Mutating a nanobody against YlbN

The target was the uncharacterized Bacillus subtilis protein YlbN: MKWTIYQLHQMPKQSFEFDETVELNELTKLNSDIRRISPVRVKGRADIKSKQVSFDFTISGEMLLPCSRTLVDVPYPFEISTKELFIFHHTDDIEDDDVHIVEDDTIDITPIVKEEILLEIPMQIFCESEQEKGAAPQEGKDWQVISEEDKKNQVDPRLAALEKLLKQDDES

The starting nanobody, numbered sequentially along its chain, was: QLQLVESGGGLVQAGGSLRLSCTASGFLLRMGWFRQGPGKEREFVASIMSSGTNPYYADSVKGRFTISRDNAKNTLYLQMNSLKSEDTAVYYCAARLTDAPRFEGRVAYWGKGTRVTVSS

Backbone model:
């Protein structure tokens, strides 16, 4: 999903909407946990200014991910909303928020779509039969014992440490 | 699955030089180096755009370290000169799928790290 700066500045309303479906099968090579990915719908709006373009869009589709316990493929639907800013000039202000620098007179949001999908992959996912076992495993009782494994899988100490690192990367 | 593999770490005397390498198993956009010293939090060292331009450096390494990349080899480099004991750390390669400069919460891939020890 690519535009030249010239095309963007010719837009009559200095804005446009888009609703496109893209095939991102290469994501299975970037992350081997992605067994298959559906066509990805990218829908949103661009607002065009003289020195910058902002995009506000949603990314939706479905991945097949392996169950963390059984490795059976689990459907994982996703819908991700993001706002992205492109600027047409270099700046020496490092560590400003998510600002994309345009060097070659072209804006491409496809790399953003790929990155957002990869970051959406949960640390743990369970198949429907495992979820049903957790919800009503032996006797249909409310479950601290089996829920304890589900709780630990959702709040694994290793996952918590990784999330802390990711939050620090965002904030520093 | 895409992976980042660092190499070139080792023991070096203060004032010496080392060159770190990070080989990616596929093409990535913004790449960079982080380091974690003993008892310290991981900190940013340097980054560079996919084009090999627009480098950023932490103030502590400006003028001593040079980041570069060879896109034909999918390899990121860090030339470290005038090394100090304070540069002792595990150095990590990091990459985004975009060229935006901030890595916080946006790192798609981390390397396992390579250890650099600077002796006095």
């Amino acid at each position: 999903m690519k535009w030249t700066i010239y095309q963007l500045h010719q837009m009559p309303k200095q804005s446009f909407e888009f609703d496109e479906t893209v095939e991102l099968n290469e994501l299975t090579k970037l992350n081997s946990d992605i067994r298959r990915i559906s066509p990805v719908r990218v829908k949103g709006r661009a607002d065009i200014k003289s020195k910058q373009v902002s995009f506000d869009f949603t990314i939706s589709g479905e991945m097949l991910l392996p169950c963390s316990r059984t490795l059976v493929d689990v459907p994982y639907p996703f819908e991700i909303s993001t706002k992205e800013l492109f600027i047409f000039h270099h700046t020496d202000d490092i560590e400003d928020d998510d600002v994309h620098i345009v060097e070659d007179d072209t804006i491409d949001i496809t790399p953003i779509v790929k990155e957002e999908i990869l970051l959406e992959i949960p640390m743990q996912i369970f198949c429907e039969s495992e979820q049903e076992k957790g919800a009503a495993p032996q006797e249909g009782k409310d479950w601290q014992v089996i829920s304890e494994e589900d709780k630990k899988n959702q709040v694994d100490p290793r996952l918590a440490a990784l999330e802390k690192l990711l939050k620090q990367d965002d904030e520093s | 699955q895409l992976q980042l593999v660092e190499s070139g770490g080792g023991l070096v005397q203060a004032g010496g030089s080392l060159r770190l390498s990070c080989t990616a198993s596929g093409f990535l956009l913004r790449m960079g180096w982080f380091r974690q010293g003993p008892g310290k939090e991981r900190e940013f060292v340097a980054s560079i755009m996919s084009s090999g331009t627009n480098p950023y450096y932490a103030d502590s390494v400006k003028g001593r370290f040079t980041i570069s990349r060879d896109n034909a080899k999918n390899t990121l480099y860090l030339q470290m000169n005038s090394l100090k004991s304070e540069d002792t750390a595990v150095y990590y390669c990091a990459a985004r799928l975009t060229d935006a400069p901030r890595f916080e919460g946006r790192v798609a891939y981390w390397g396992k790290g390579t250890r650099v020890t600077v002796s006095s």

All structures were predictions, and every change in binding was judged from them by a computational model rather than measured.

1. The candidate Arg96Glu/Glu104Lys/Val107Tyr ranked far worse than the starting design, which remained the incumbent. Binder Arg96 had formed a salt bridge with target Glu115, while binder Glu104 had no stable partner and Val107 only grazed target Leu119. The mutant could not be placed reliably. Putting an acid opposite an acid plausibly hurt, although that mutation was not tested alone.

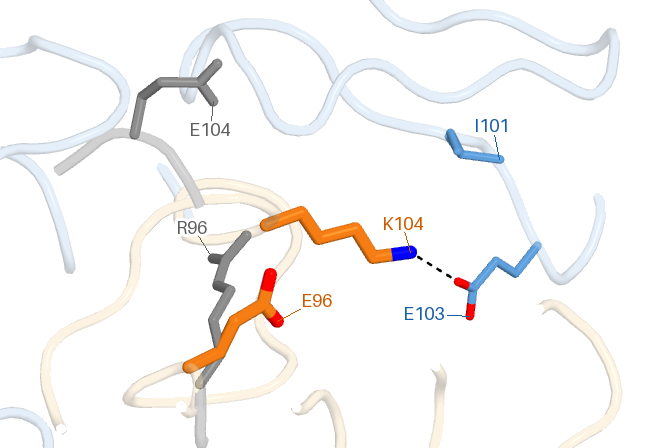
Glu104Lys and Arg96Glu, with the old binder overlaid on the new pose, old side chains in gray, new ones in orange, and target Ile101 and Glu103 in blue. Each close-up shows one of several predicted models, with close polar atoms joined by dashes; some don't hold up in repeat predictions, and the text doesn't count them.

2. Leu29Gly/Met49Ser/Thr53Ser ranked worse. Binder Ser49 replaced methionine's packing against target Glu103 with a hydrogen bond, but Ser53 lost the bond threonine had made to that carboxylate, and Gly29 gave up leucine's contact with target Pro111. Elsewhere, binder Asn54 gained a bond to target Glu103, while the backbone of binder Thr98 let go of target Glu115. The losses apparently outweighed the gains.

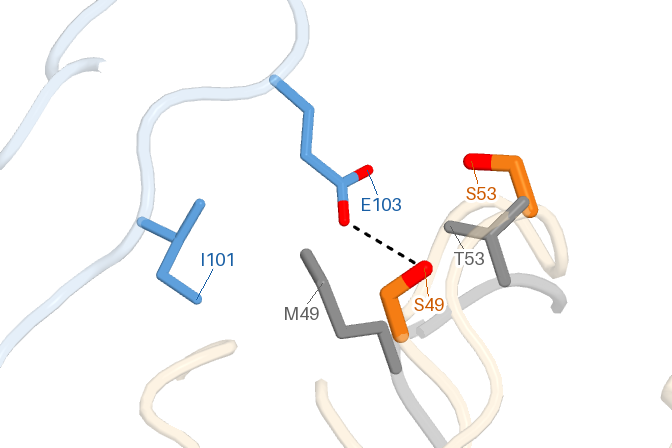
Met49Ser and Thr53Ser, with target Ile101 and Glu103.

3. On its own, Thr98Ile was computed to be strongly unfavorable. The threonine had nestled among target His100, Pro111, Ile112 and Glu115, with its backbone bonded to Glu115. Isoleucine left no trustworthy pose to inspect. It adds bulk and removes a hydroxyl, so this site may prefer a small polar residue.

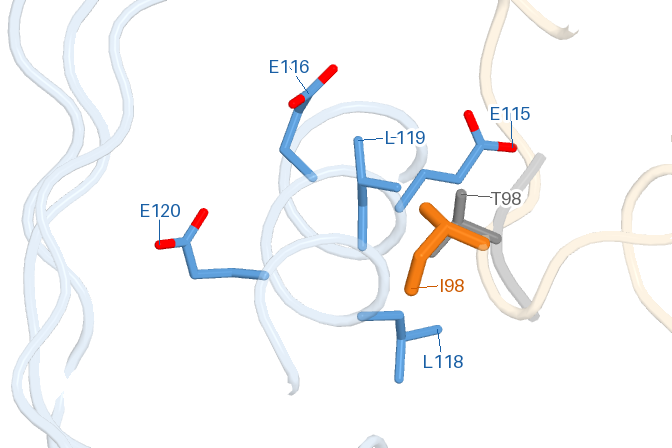
Thr98Ile, with the old binder overlaid on the new pose, and target Glu115, Glu116, Leu118, Leu119 and Glu120.

4. Ser51Arg/Glu104Phe/Arg106His ranked far worse. Binder Ser51 had hydrogen-bonded to target Glu103, and binder Arg106 had paired with target Glu116 while lying against Leu119. Histidine, shorter and mostly neutral, would be a poor substitute in that salt bridge. With the new pose uncertain, however, no single mutation could be blamed.

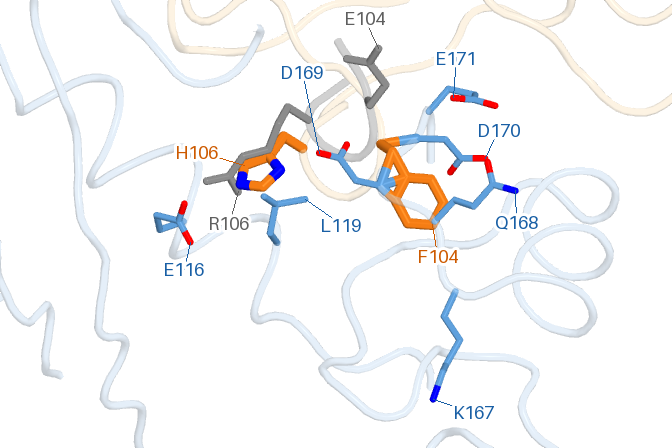
Glu104Phe and Arg106His, with target Glu116, Leu119 and Lys167 through Glu171.

5. Ala108Leu left the ranking about level and was not kept. Where alanine had made no lasting contact, leucine reached Glu115, Leu118 and Leu119 on a target helix. The binder also shifted, losing its packing against target Pro111 and Ile94, which may have cancelled the benefit of covering that partly hydrophobic patch.

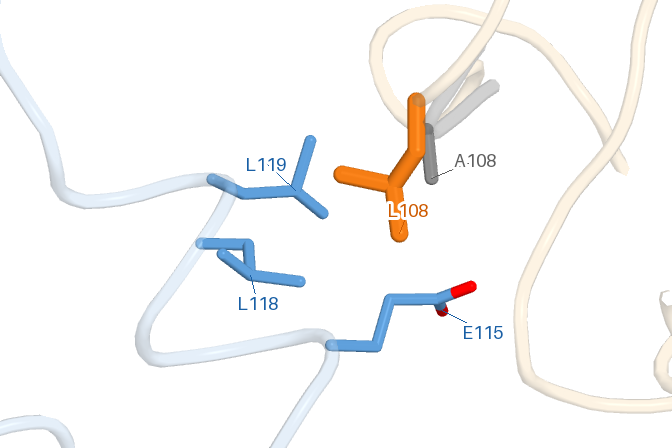
Ala108Leu, with target Glu115, Leu118 and Leu119.

6. With Glu104Tyr, the candidate ranked far worse. The glutamate had no consistent contact with the target, yet replacing it left the binding mode unresolved. The contacts did not explain this result.

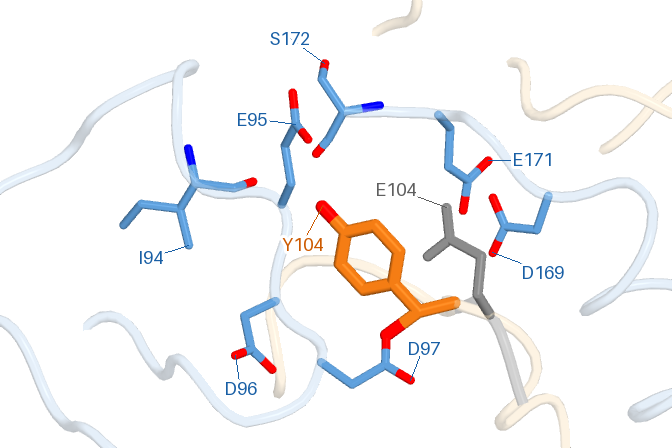
Glu104Tyr, with target Ile94 through Asp97, Asp169, Glu171 and Ser172.

7. Met49Asn/Gly105Glu/Arg106Tyr was computed to be highly unfavorable, and no dependable pose emerged. Binder Met49 had rested on target Glu103, and binder Gly105 had brushed target Leu119. Removing the arginine that paired with target Glu116 while adding an acid beside it probably suited this acidic helix poorly, though the effects could not be separated.

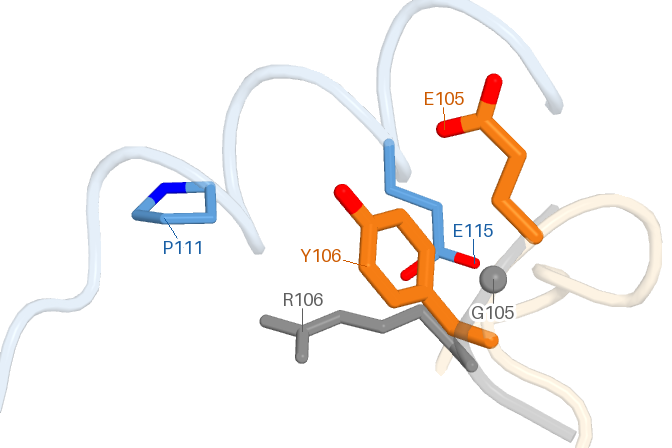
Arg106Tyr and Gly105Glu, with the old binder overlaid on the new pose, and target Pro111 and Glu115.

8. Ala100Gly ranked about the same, so the starting design stayed the incumbent. Without its methyl group, the residue only skimmed target His100. In the shifted pose, binder Arg30 formed a salt bridge with target Asp97 and binder Asn54 reached target Ile101 and Glu103, but packing by binder Leu29 and Tyr56 disappeared. It looked like an even trade.

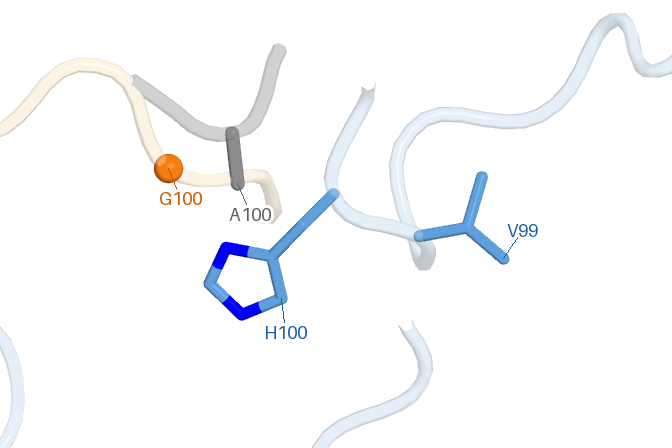
Ala100Gly, with target Val99 and His100.

9. Thr98Ser/Ala100Gly/Ala108Leu ranked better and became the incumbent. Binder Ser98 kept threonine's packing against target Pro111 and Ile112 and its backbone bond to Glu115, and added a side-chain hydrogen bond to that glutamate. Binder Leu108 covered target Glu115, Leu118 and Leu119, while binder Gly100 eased away from target His100. As the pose moved, binder Pro101 gained target Asp98 and Val99. Since the glycine and leucine had each been neutral alone, the gain could have come from the serine or from the combination.

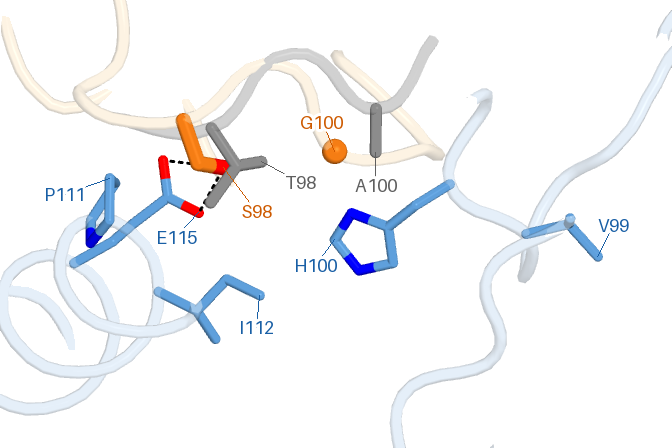
Thr98Ser and Ala100Gly, with target Val99, His100, Pro111, Ile112 and Glu115.

10. Against the new incumbent, Thr53Ser/Pro55Thr/Pro101Val ranked worse. Binder Ser53 preserved the bond to target Glu103, and position 55 had no stable contact before or after. Proline at 101 had lain along target Asp97 through His100, whereas valine made backbone hydrogen bonds to target Asp98 and Val99. But the binder moved, and its Met49 and Arg106 lost their packing against target Glu103 and Leu119, respectively. Which mutation cost the most was unclear.

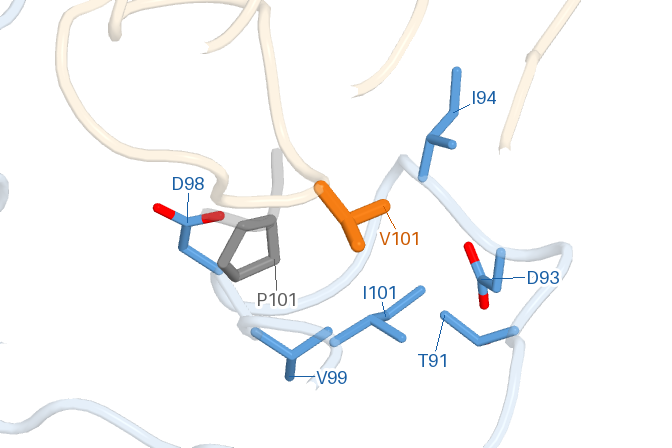
Pro101Val, with the old binder overlaid on the new pose, and target Thr91, Asp93, Ile94, Asp98, Val99 and Ile101.

11. Met49Ser/Thr53Ser/Pro55Thr was computed to be unfavorable. Both serines hydrogen-bonded to target Glu103, and binder Thr55 again found no partner. Meanwhile, binder Asn54 lost its bond to that glutamate and binder Leu29 left target Pro111. Proline restricts the backbone, so its removal may have loosened the binder loop facing the glutamate.

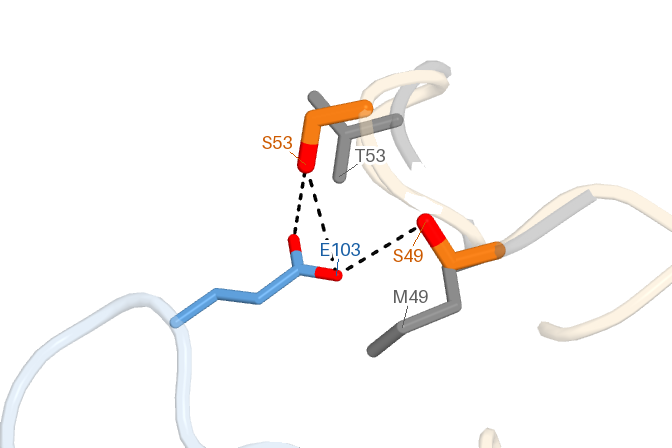
Met49Ser and Thr53Ser, with the old binder overlaid on the new pose, and target Glu103.

12. Leu29Gly/Met49Ser/Thr53Ser, tried on the current incumbent, ranked slightly better and was carried forward. Binder Gly29 again gave up target Pro111, but this time both serines bonded to target Glu103, as small hydroxyl donors readily do with a carboxylate. Binder Asn54 lost its bond there, while binder Leu97 regained its packing against target Lys114 and Glu115. The same mutations had been unfavorable in candidate 2, so their value depended on the rest of the binder.

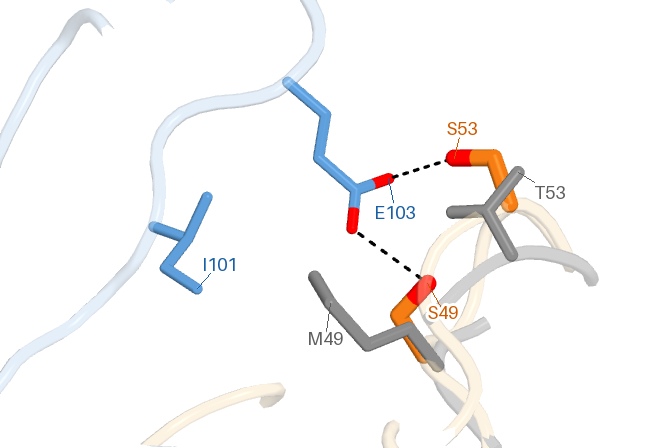
Met49Ser and Thr53Ser, shown with target Ile101 and Glu103.

13. Ser53Lys/Ser98Tyr/Asp99Asn ranked far worse. Despite its complementary charge, binder Lys53 hardly reached target Glu103, and the serine's hydrogen bond was gone. Binder Tyr98 lay against target His100, Pro111, Ile112 and Glu115 but lost the side-chain and backbone bonds to Glu115. Binder Asn99, like the aspartate, made only glancing contact. Together with Thr98Ile, this suggested that bulk at binder position 98 was poorly tolerated.

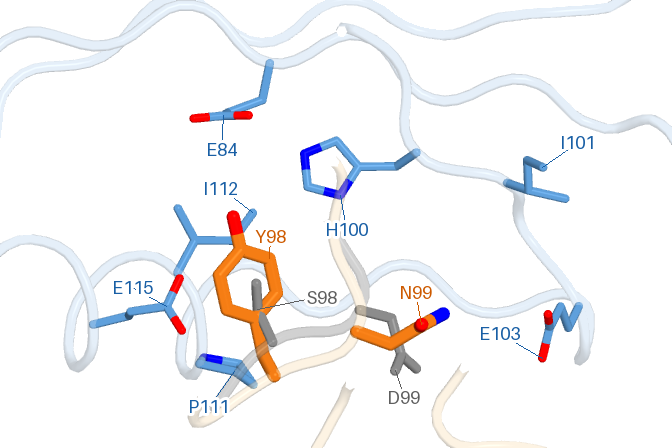
Ser98Tyr and Asp99Asn, with target Glu84, His100, Ile101, Glu103, Pro111, Ile112 and Glu115.

14. Arg96Lys was computed to be slightly unfavorable. Lysine retained both the salt bridge and the packing with target Glu115. Other contacts were reshuffled: binder Tyr56 gained target Ile94, for example, while binder Pro101 lost target Asp97 and His100. Positive charge seemed to do most of the work here, with arginine's broader head group perhaps fitting a little better.

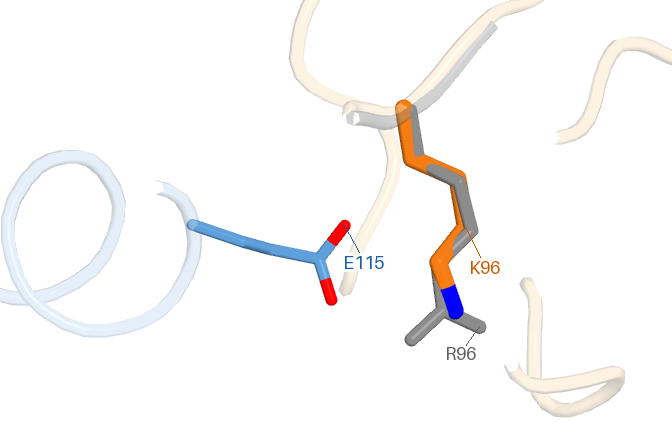
Arg96Lys, with target Glu115.

15. The candidate carrying Ser49Asn/Gly100Ala/Val107Ala ranked far worse. Binder Asn49 still bonded to target Glu103, and both alanines touched the target only lightly, at positions that had offered little contact before. The pose shifted, however, separating binder Leu97 from target Lys114 and binder Ser98 from target Ile112. Restoring the methyl at binder position 100 may have disturbed the loop now that it held Ser98, but that mutation was not isolated.

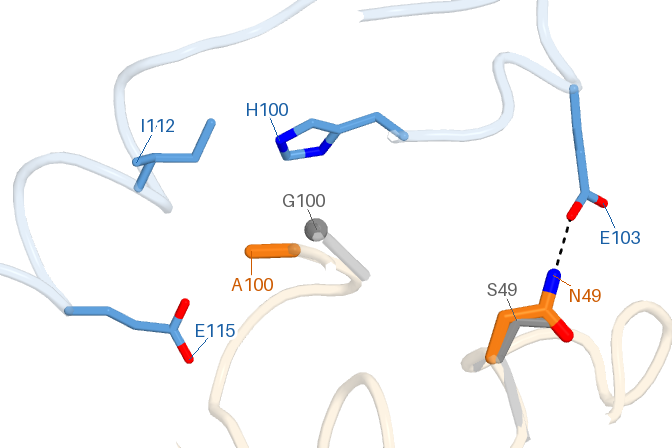
Gly100Ala and Ser49Asn, with the old binder overlaid on the new pose, and target His100, Glu103, Ile112 and Glu115.

16. Gly100Ala/Phe103Leu/Leu108Ala was computed to be very unfavorable. Binder Ala100 regained packing against target His100, but binder Ala108 lost leucine's hold on target Glu115, Leu118 and Leu119, and the pose moved. Neither residue at binder position 103 made steady contact. Uncovering the helix was a plausible cause, although changes within the binder's loop could also have contributed.

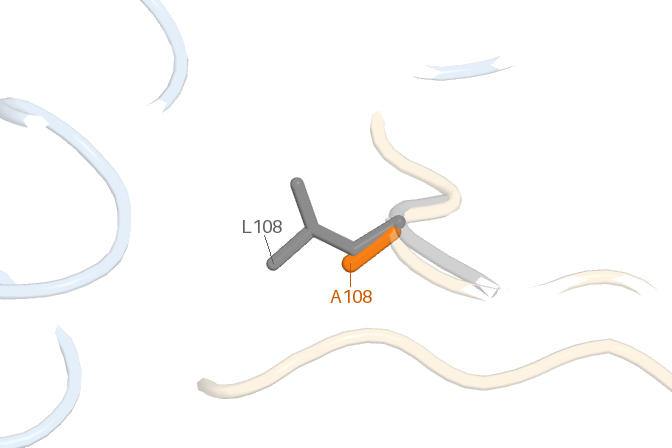
Leu108Ala, with the old binder overlaid on the new pose and no target residue near enough to draw.

17. Pro101Val alone ranked better and became the incumbent. Proline had rested along target Asp97 through His100. In an adjusted pose, valine packed against target Val99 and Ile101 and made backbone hydrogen bonds to Asp98 and Val99. Unlike proline, it has a backbone NH to donate, which probably helped it pair with this loop. Binder Tyr56 also gained target His90 and Thr91, though binder Arg102 lost a salt bridge to target Asp98. Candidate 10 had included the same valine, so its setback may have come from Pro55Thr or the different background.

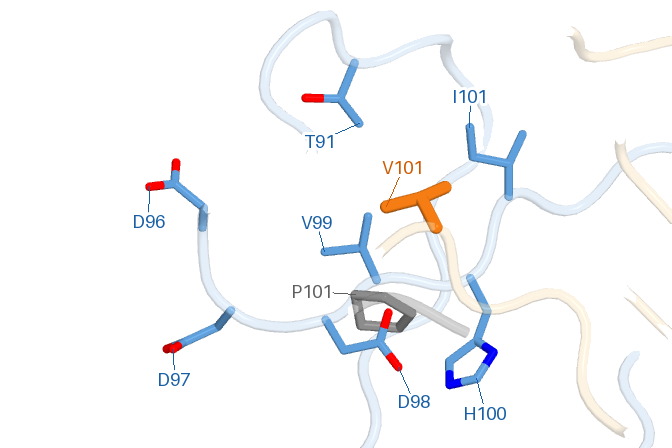
Pro101Val, with target Thr91 and Asp96 through Ile101.

The best design overall was candidate 17, which carried Leu29Gly/Met49Ser/Thr53Ser/Thr98Ser/Ala100Gly/Pro101Val/Ala108Leu. It ranked far better than the start, and its interface was predicted with confidence.

Its sequence was: QLQLVESGGGLVQAGGSLRLSCTASGFLGRMGWFRQGPGKEREFVASISSSGSNPYYADSVKGRFTISRDNAKNTLYLQMNSLKSEDTAVYYCAARLSDGVRFEGRVLYWGKGTRVTVSS

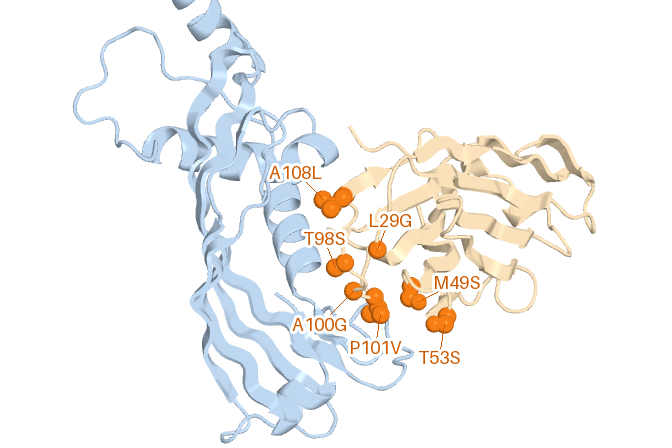
The whole final complex, with the target in pale blue, the binder in pale orange and the mutated side chains as orange spheres.

Along the target's helical stretch from Pro111 to Leu119, the predictions favored positive charge beside hydrophobic packing. Binder Arg96 and Arg106 met the acids, including target Glu115 and Glu116, while binder Leu97 and Leu108 lay against the helix. Binder position 98 suited a small hydroxyl side chain that could bond to target Glu115.

Against the target's loops, the predictions favored hydrogen bonds. Binder serines at 49, 51 and 53 surrounded target Glu103, and binder Gly100 and Val101 offered their backbones to target Asp98 through His100. Binder Tyr56 supplied aromatic packing around target His90 and Ile94.

The predictions argued against bulk at binder position 98 and tyrosine at 104, even though the original glutamate there had no steady partner. Less certainly, because these mutations came in groups, they also argued against removing the binder's positive charge at 96 or 106, replacing Pro55, or returning 100 and 108 to alanine once Ser98 was in place.